A loop tryptophan, beside a stretch of helical leucines and methionines, marked the binding site on this bacterial sulfotransferase family protein. A 63-residue minibinder was mutated against it, each round starting from the best design so far. All structures and binding outcomes were computed, not measured.

Target sequence: MSNDVIVFGVGHSGTSLLTKMLHTLGWKANDADESFVESEGLRAINRDIIANGYSPDHSESQIKFIASLGRPFALKDPRLVETLPHWIASFEAAGLQPTLLMIERDRDALAQSYLDRKEMVGTQPGTRQKTLSELIELASRAFARWPHSKMVIQYENLVQAALLVKENRSMRRSGGLWLDDQSQIASSEVS

Starting binder: MYKEEIKKFLKKKGLDSPPLLKLAIIIMKISGIVPGKEEIKKFLKRFIKVMEEQGEVYEKKKK

A model of the two together, with the target as the first chain:
């Protein structure tokens, strides 16, 4: 299994959370920005592909970008939902076989997240607006086409795991008079 | 093979839950760590720390 990772999923599915975890655990961030944990080089190429359609000029840019990466990397850009198939040949040409980590989130929760943030789904400058269902379908098809190691993580499980650890550690800290080291604190509080 | 070692470690910490166990197995698998008792223990300590930090971020945003 390759140590290089591409984090993949529809926006608001927790891709930033998962990618930041991987960076903290030692995967190279390279040119990821701090706000969205998105690779700036990857994002720039993807924006151009979406706006102008894929062309041979993109292949040259992709190969140059991939060659610049420190390894093992964890790369993220939600635009990959639309562009990932165009990257398969470029990674293979570079002799790389990244593992694809797809993160999925309940569709109704995704829709609610966009409403809560008052954001438009799937809007990219200069392109047709896509519905949430269209983005989910594109992600599913792109994942199916990925030819190397791939796995799915459910957003809800990622969040539950993080909160379980936080609550367990908080209880240990706040209860200076609490149970000894074999405490059975956590399981019922997560559900 | 190493699933039981991960489960034992998490159980001692009171963190033996299916979502966390599954995630730990996935992340260890992609890390390329060669399974040994000390390597597994070192990874899990760091992983738990990272998960705690992400849980703090998530609790602040709580939505």
């Amino acid at each position: 299994m390759s140590n290089d990772v591409i984090v993949f999923g529809v926006g608001h599915s927790g891709t930033s959370l998962l990618t930041k975890m991987l960076h903290t655990l030692g995967w190279k961030a390279n040119d990821a920005d701090e706000s969205f944990v998105e690779s700036e080089g990857l994002r720039a190429i993807n924006r151009d592909i979406i706006a102008n359609g894929y062309s041979p000029d993109h292949s040259e840019s992709q190969i140059k970008f991939i060659a610049s990466l420190g390894r093992p990397f964890a790369l993220k850009d939600p635009r990959l939902v639309e562009t990932l198939p165009h990257w398969i040949a470029s990674f293979e040409a570079a002799g790389l076989q990244p593992t694809l980590l797809m993160i999925e989130r309940d569709r109704d929760a995704l829709a609610q997240s966009y409403l809560d943030r008052k954001e438009m789904v799937g809007t990219q400058p200069g392109t047709r607006q896509k519905t949430l269902s269209e983005l989910i379908e594109l992600a599913s098809r792109a994942f199916a086409r990925w030819p190397h190691s791939k796995m799915v993580i459910q957003y809800e499980n990622l969040v539950q795991a993080a909160l379980l650890v936080k609550e367990n550690r908080s209880m240990r800290r706040s209860g200076g008079l609490w149970l000894d080291d074999q405490s059975q604190i956590a399981s019922s509080e997560v559900s | 093979m190493y699933k039981e070692e991960i489960k034992k470690f998490l159980k001692k910490k009171g963190l033996d839950s299916p979502p966390l166990l599954k995630l730990a197995i996935i992340i260890m698998k992609i890390s390329g760590i060669v399974p040994g008792k000390e390597e597994i223990k070192k990874f899990l300590k760091r992983f738990i720390k990272v998960m705690e930090e992400q849980g703090e971020v998530y609790e602040k945003k709580k939505k």

In round 1, the binder carrying I30A was predicted to attach more firmly, and the mutation was kept. Binder Ile30 had rested against target Trp27, Thr99 and Met151, whereas alanine met Leu101. Binder Ile27 also reached target Leu22 and Trp27, suggesting that the smaller side chain let the second helix settle closer.

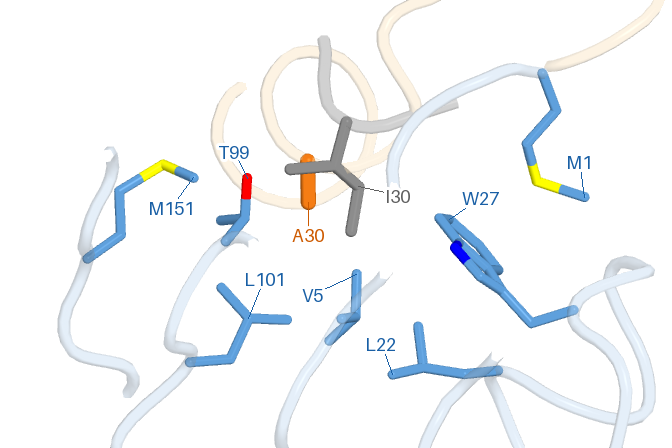
I30A near target Trp27, Leu101 and Met151, with the old side chain gray, the new one orange and target residues blue. Only one of the repeated predictions is pictured each time, with dashes for its possible hydrogen bonds; the text counts only contacts that most of the models share.

Round 2 tried K13D+K29L+E53A, which was computed to be neutral and was dropped. Binder Asp13 formed salt bridges with target Arg169 and Arg172, and Leu29 preserved the contact with target Met151. Binder Gly14 lost its hydrogen bond to target Asn168, perhaps offsetting the gain.

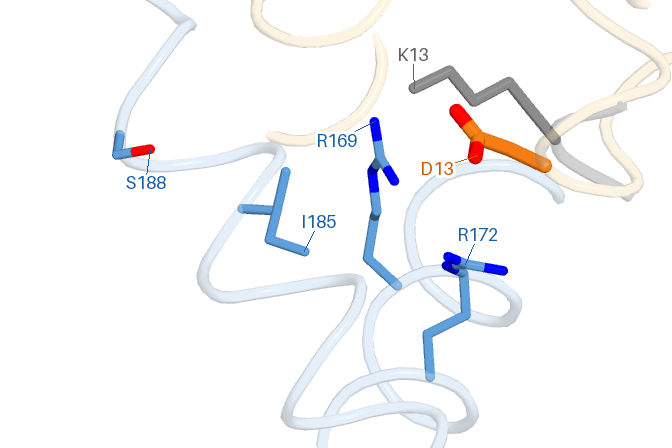
K13D near target Arg169 and Arg172.

With L20N introduced in round 3, predicted affinity fell. Leucine in the second helix had covered target Ala161 and Val165, but the polar asparagine met only Ala161.

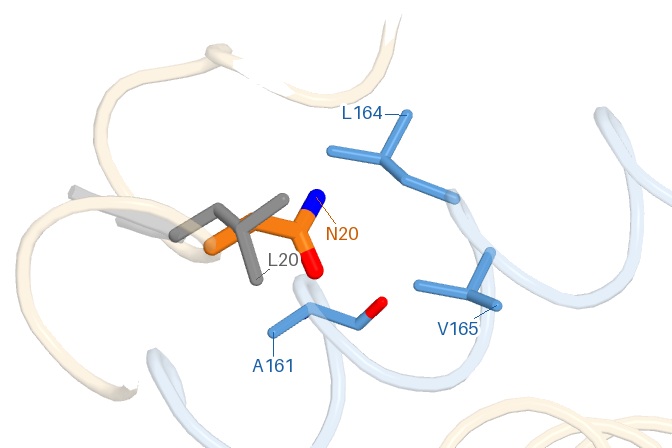
L20N near target Ala161, Leu164 and Val165.

For K62V in round 4, modelled binding was lower. The lysine, near the binder's end, had only grazed target Leu163, and valine made no lasting contact. So small a local change did not explain the result.

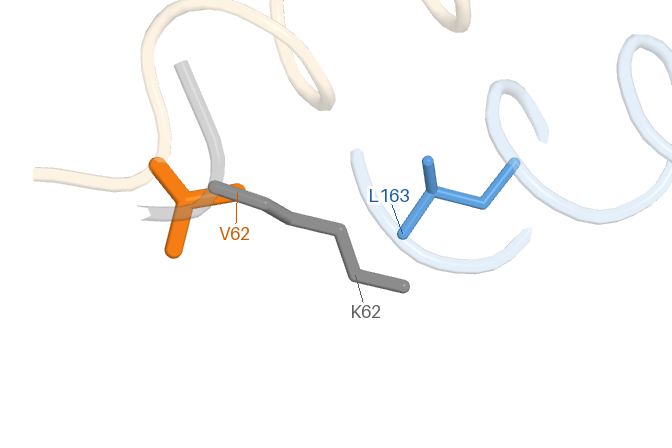
K62V near target Leu163.

Carrying I26E in round 5, the binder was expected to hold less firmly. Isoleucine had lain against target strand residues Met151 and Ile153, which glutamate scarcely reached. A charged group probably suited this nonpolar surface poorly.

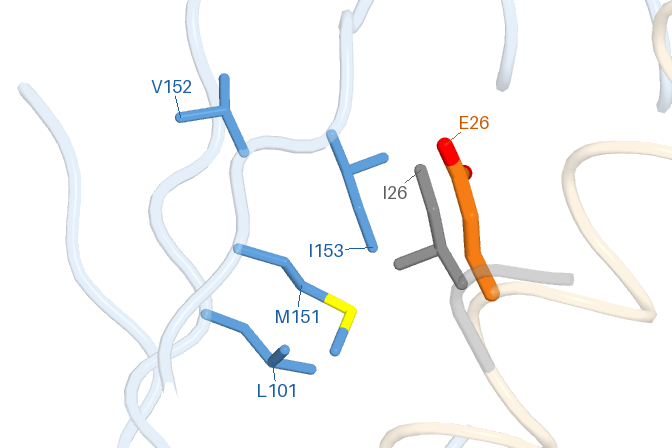
I26E near target Met151 and Ile153.

Round 6 combined S31A+Q54V+E56F+E59K, with a neutral prediction, and was not kept. Binder Ala31 lost target Met1 and Ser2, and Lys59 put a positive charge beside target Lys166. Meanwhile, binder Val54 added nonpolar contact with target Met21 and Ala162.

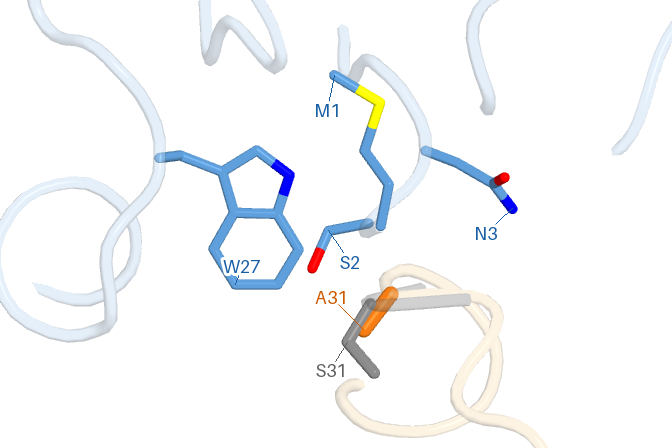
S31A near target Met1, Ser2, Asn3 and Trp27.

With S31A alone in round 7, computed affinity fell. The contact with target Met1 and the backbone hydrogen bond to target Ser2 disappeared again. Isolating the mutation suggested that its companions in round 6 had compensated for it.

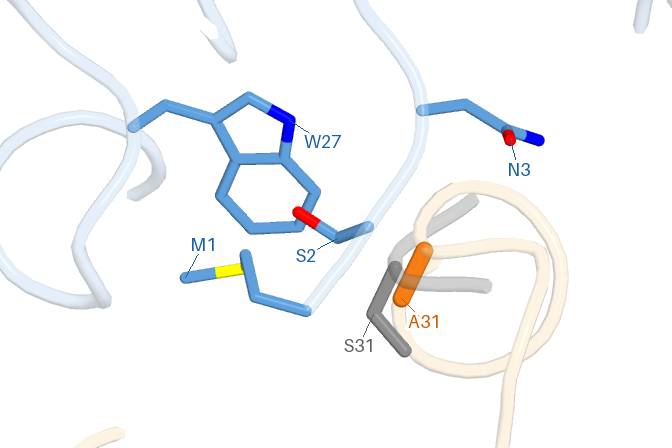
S31A alone, near target Met1, Ser2, Asn3 and Trp27.

For G32L in round 8, predicted binding was far lower. The loop glycine had made a backbone hydrogen bond to target Ser2, and the variant could not be placed reliably. Leucine may have crowded the target or resisted a turn that glycine adopts easily.

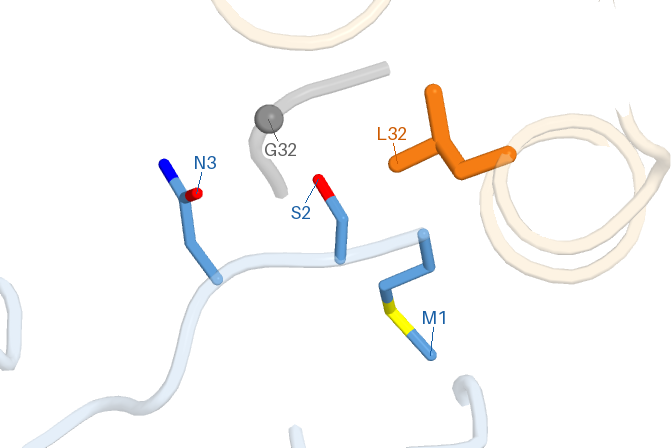
G32L laid onto the earlier design's pose, near target Met1, Ser2 and Asn3.

In round 9, P19A+Y58V+K62Y was predicted to tighten attachment and gave the new best design so far. Binder Ala19 touched target Asn157, giving up proline's contacts with Gln160 and Ala161. Binder Val58 still covered target Leu17, Val159 and Leu163, so that patch apparently needed no aromatic ring, and Tyr62 only brushed target Tyr155. Elsewhere, binder Glu52 gained a salt bridge to target Arg172. No single mutation could be credited.

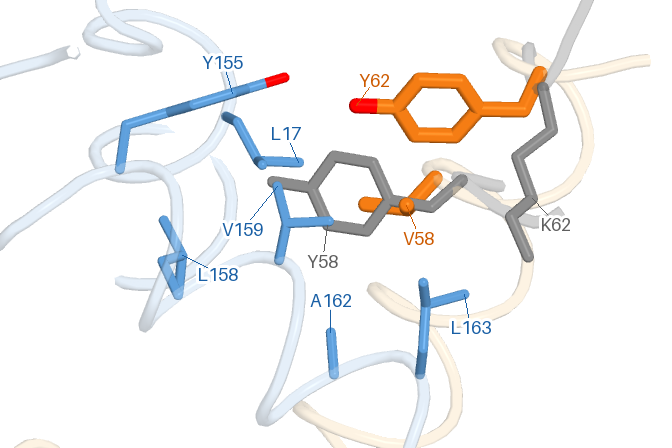
Y58V+K62Y near target Leu17, Tyr155, Val159 and Leu163.

Round 10 tried R46Q+I48N+V58Q, computed to be strongly destabilizing for binding, with no dependable complex. Binder Arg46 had hydrogen-bonded to the backbone of target Thr24 and Leu25, Ile48 had skimmed target Val165, and Val58 had covered its nonpolar patch. Losing those bonds or adding polar amides could have been responsible.

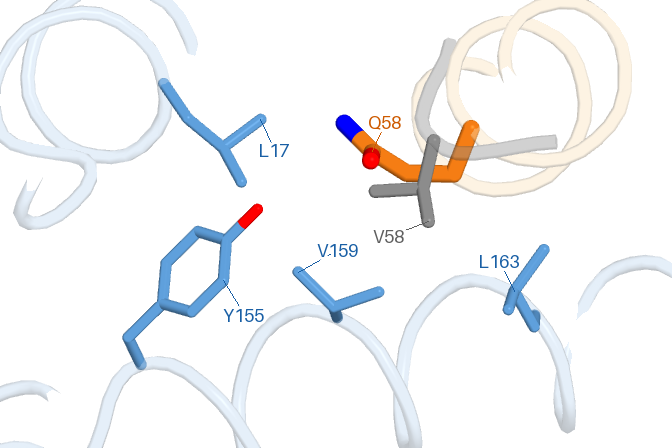
V58Q near target Leu17, Val159 and Leu163.

With A19V+A30Y+E53A in round 11, predicted affinity fell sharply. Binder positions 19 and 53 changed little in their contacts, but Tyr30 exchanged target Asn3 and Leu101 for Thr99 and Ser149. Binder Ile26 lost target Ile153, and Lys29 lost target Met151. The large ring plausibly displaced the helix, consistent with round 1.

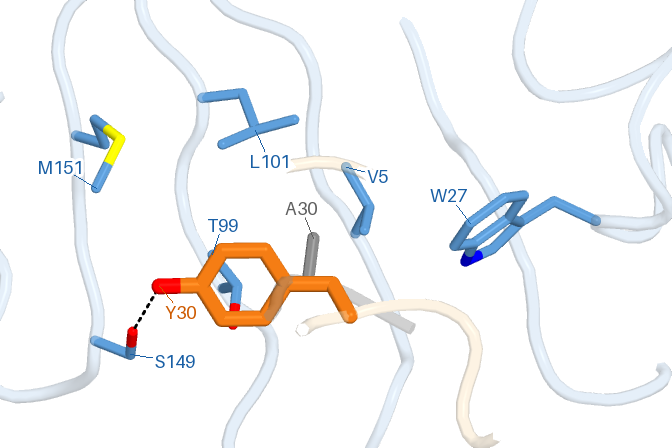
A30Y near target Thr99, Leu101 and Ser149.

For L20N+L23V+P35D+F47Y in round 12, modelled binding was higher, and all four mutations were carried forward. Binder Val23 kept target Leu158 and traded Ile153 for Asn157. Binder Ile27 took up target Ile153, while Phe43 reached target Leu25 and Trp27. Binder Asp35 and Tyr47 made little or no contact. L20N, unfavorable alone, again touched only target Ala161, so repacking elsewhere may have outweighed its cost.

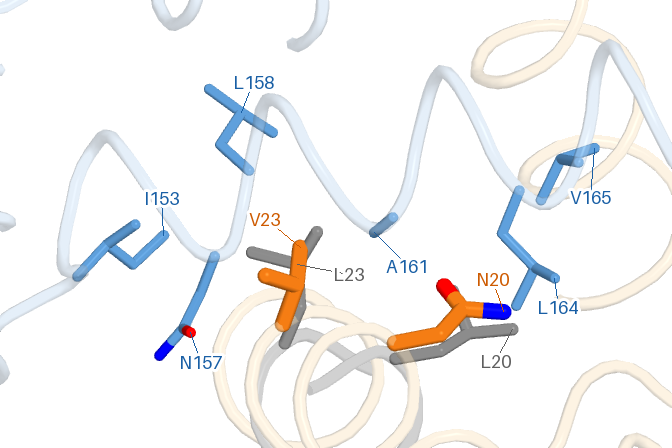
L20N+L23V near target Ile153, Asn157, Leu158 and Ala161.

Carrying K13V+A19S+E56F in round 13, the binder was expected to attach about as firmly, and the best design so far stood. Binder position 13 lost a backbone hydrogen bond to target Asn168, and position 56 lost a salt bridge to target Arg169. Binder Ser19 still met target Asn157. A new bridge from binder Glu52 to target Arg173 may have compensated.

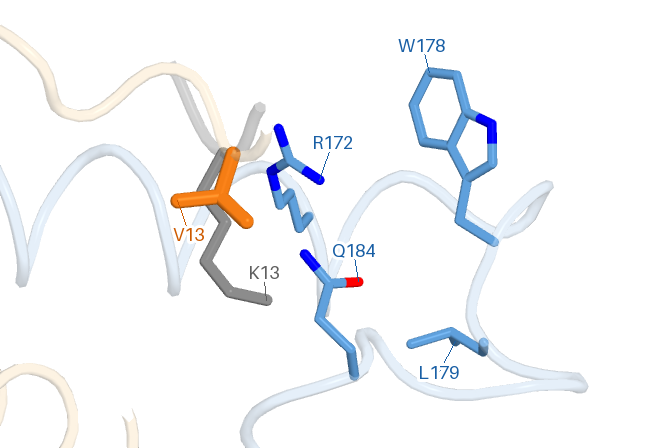
K13V near target Arg172 and Gln184.

Round 14 tried I27E+K29I+V50T+M51Y, predicted to destabilize binding severely, and no credible arrangement emerged. Binder Ile27, Val50 and Met51 had covered the hydrophobic middle of the site, including target Met21, Leu22, Leu25 and Leu158. Charge, polarity and bulk arrived there together, so their effects could not be separated.

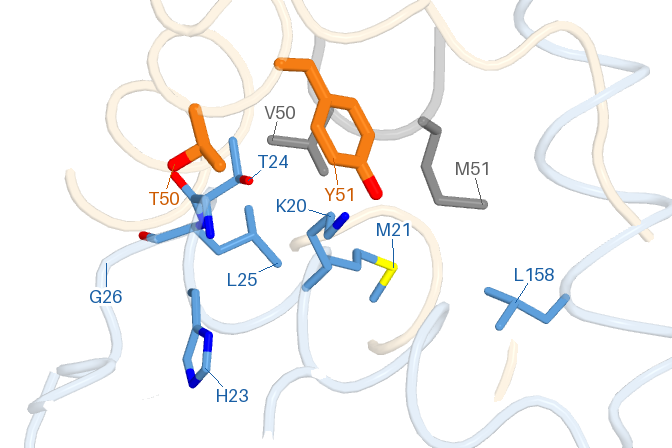
V50T+M51Y laid onto the earlier design's pose, near target Met21, Thr24, Leu25 and Leu158.

With K22Q+V23L+F43V in round 15, computed affinity dropped steeply. Binder Gln22 hydrogen-bonded to target Asn157, and Leu23 regained target Ile153. However, Val43 lost phenylalanine's hold on target Leu25 and Trp27, and binder Ile27 left target Leu22 and Ile153. The lost packing probably mattered more than the new bond.

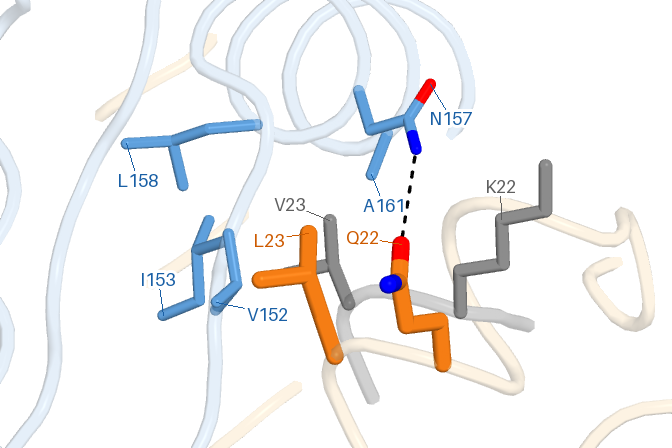
K22Q+V23L near target Ile153, Asn157 and Leu158.

For F43Y+E53D+G55N in round 16, predicted binding was lower. Binder Asp53 gained a salt bridge to target Arg169, and Asn55 remained marginal. Binder Tyr43 lost target Leu25 and Trp27, hinting that even an added hydroxyl suited that spot poorly.

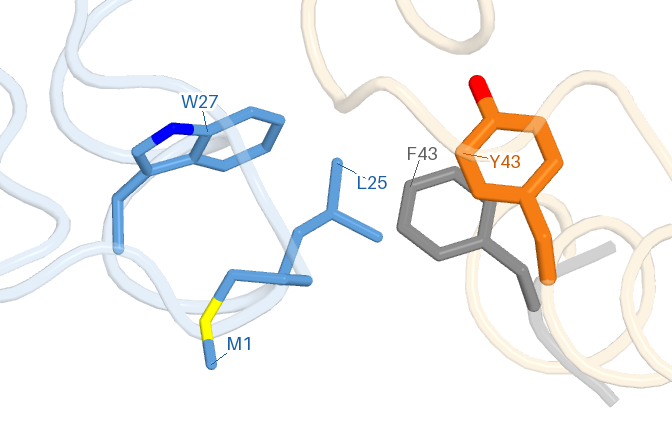
F43Y near target Met1, Leu25 and Trp27.

Carrying E59K in round 17, the binder was modelled as holding about equally well, and glutamate stayed. The salt bridge switched from target Lys166 to Glu167, so either charge could apparently find a partner.

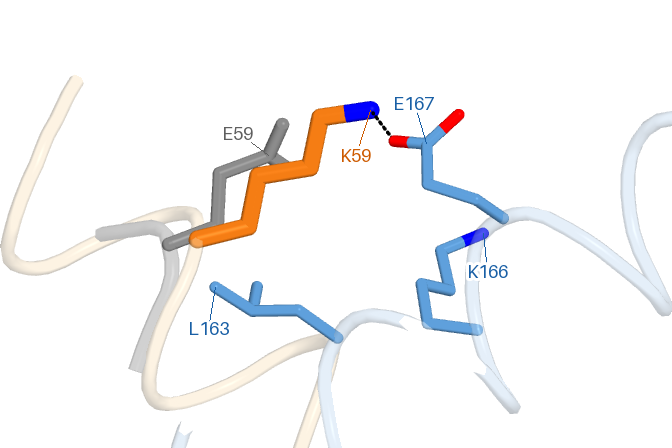
E59K near target Lys166 and Glu167.

Round 18 tried V23I+F43Q+G55S, computed to be destabilizing for binding. Binder Ile23 added target Ile153, and Ser55 met target Ala162 and Lys166. As in round 15, however, binder position 43 disengaged and Ile27 lost target Leu22 and Ile153.

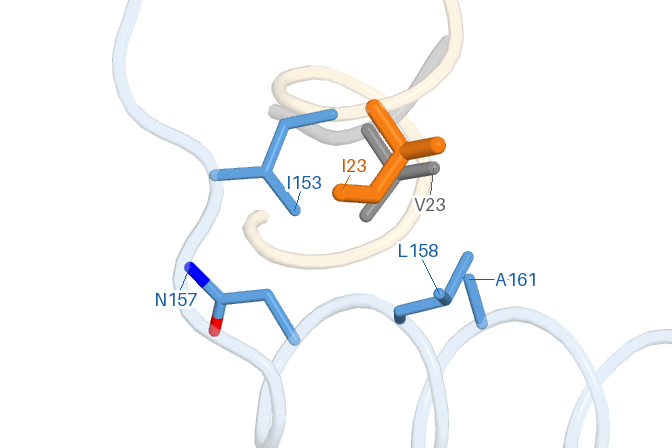
V23I near target Ile153, Asn157 and Leu158.

The best design overall came from round 12. It carried P19A+L20N+L23V+I30A+P35D+F47Y+Y58V+K62Y and was predicted to bind far better than the starting binder, with a confidently modelled interface.

Final binder: MYKEEIKKFLKKKGLDSPANLKVAIIIMKASGIVDGKEEIKKFLKRYIKVMEEQGEVVEKKYK

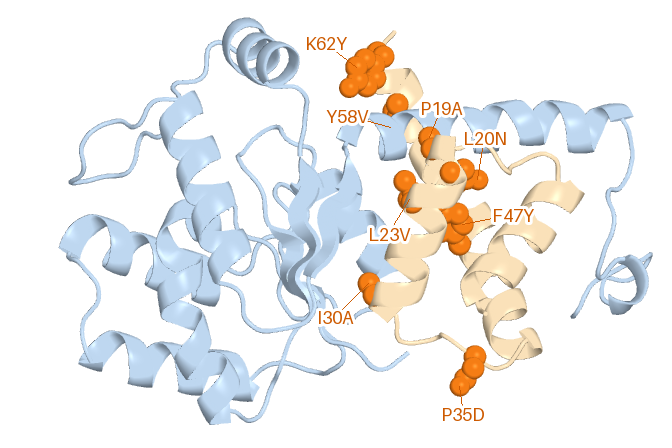
The final complex, with the target pale blue, the binder pale orange and side chains that differ from the start as orange spheres.

The predictions favored a closely fitted hydrophobic face. Binder Ile26 and Ile27 covered target Met151, Ile153, Met21 and Leu22, while binder Val50, Met51 and Val58 lay along the target helices. Phenylalanine appeared best at binder position 43, against target Leu25 and Trp27, along with valine at 23 and backbone-binding arginine at 46, although none of these was tested alone. Beside the target's amino terminus, the predictions favored small binder residues: Ala30, Ser31 and Gly32. They disfavored bulk at 30 or 32 and charge within the hydrophobic face. Charged positions at the rim, such as binder 13, 56 and 59, were more tolerant, and extra salt bridges there did not reliably improve predicted binding.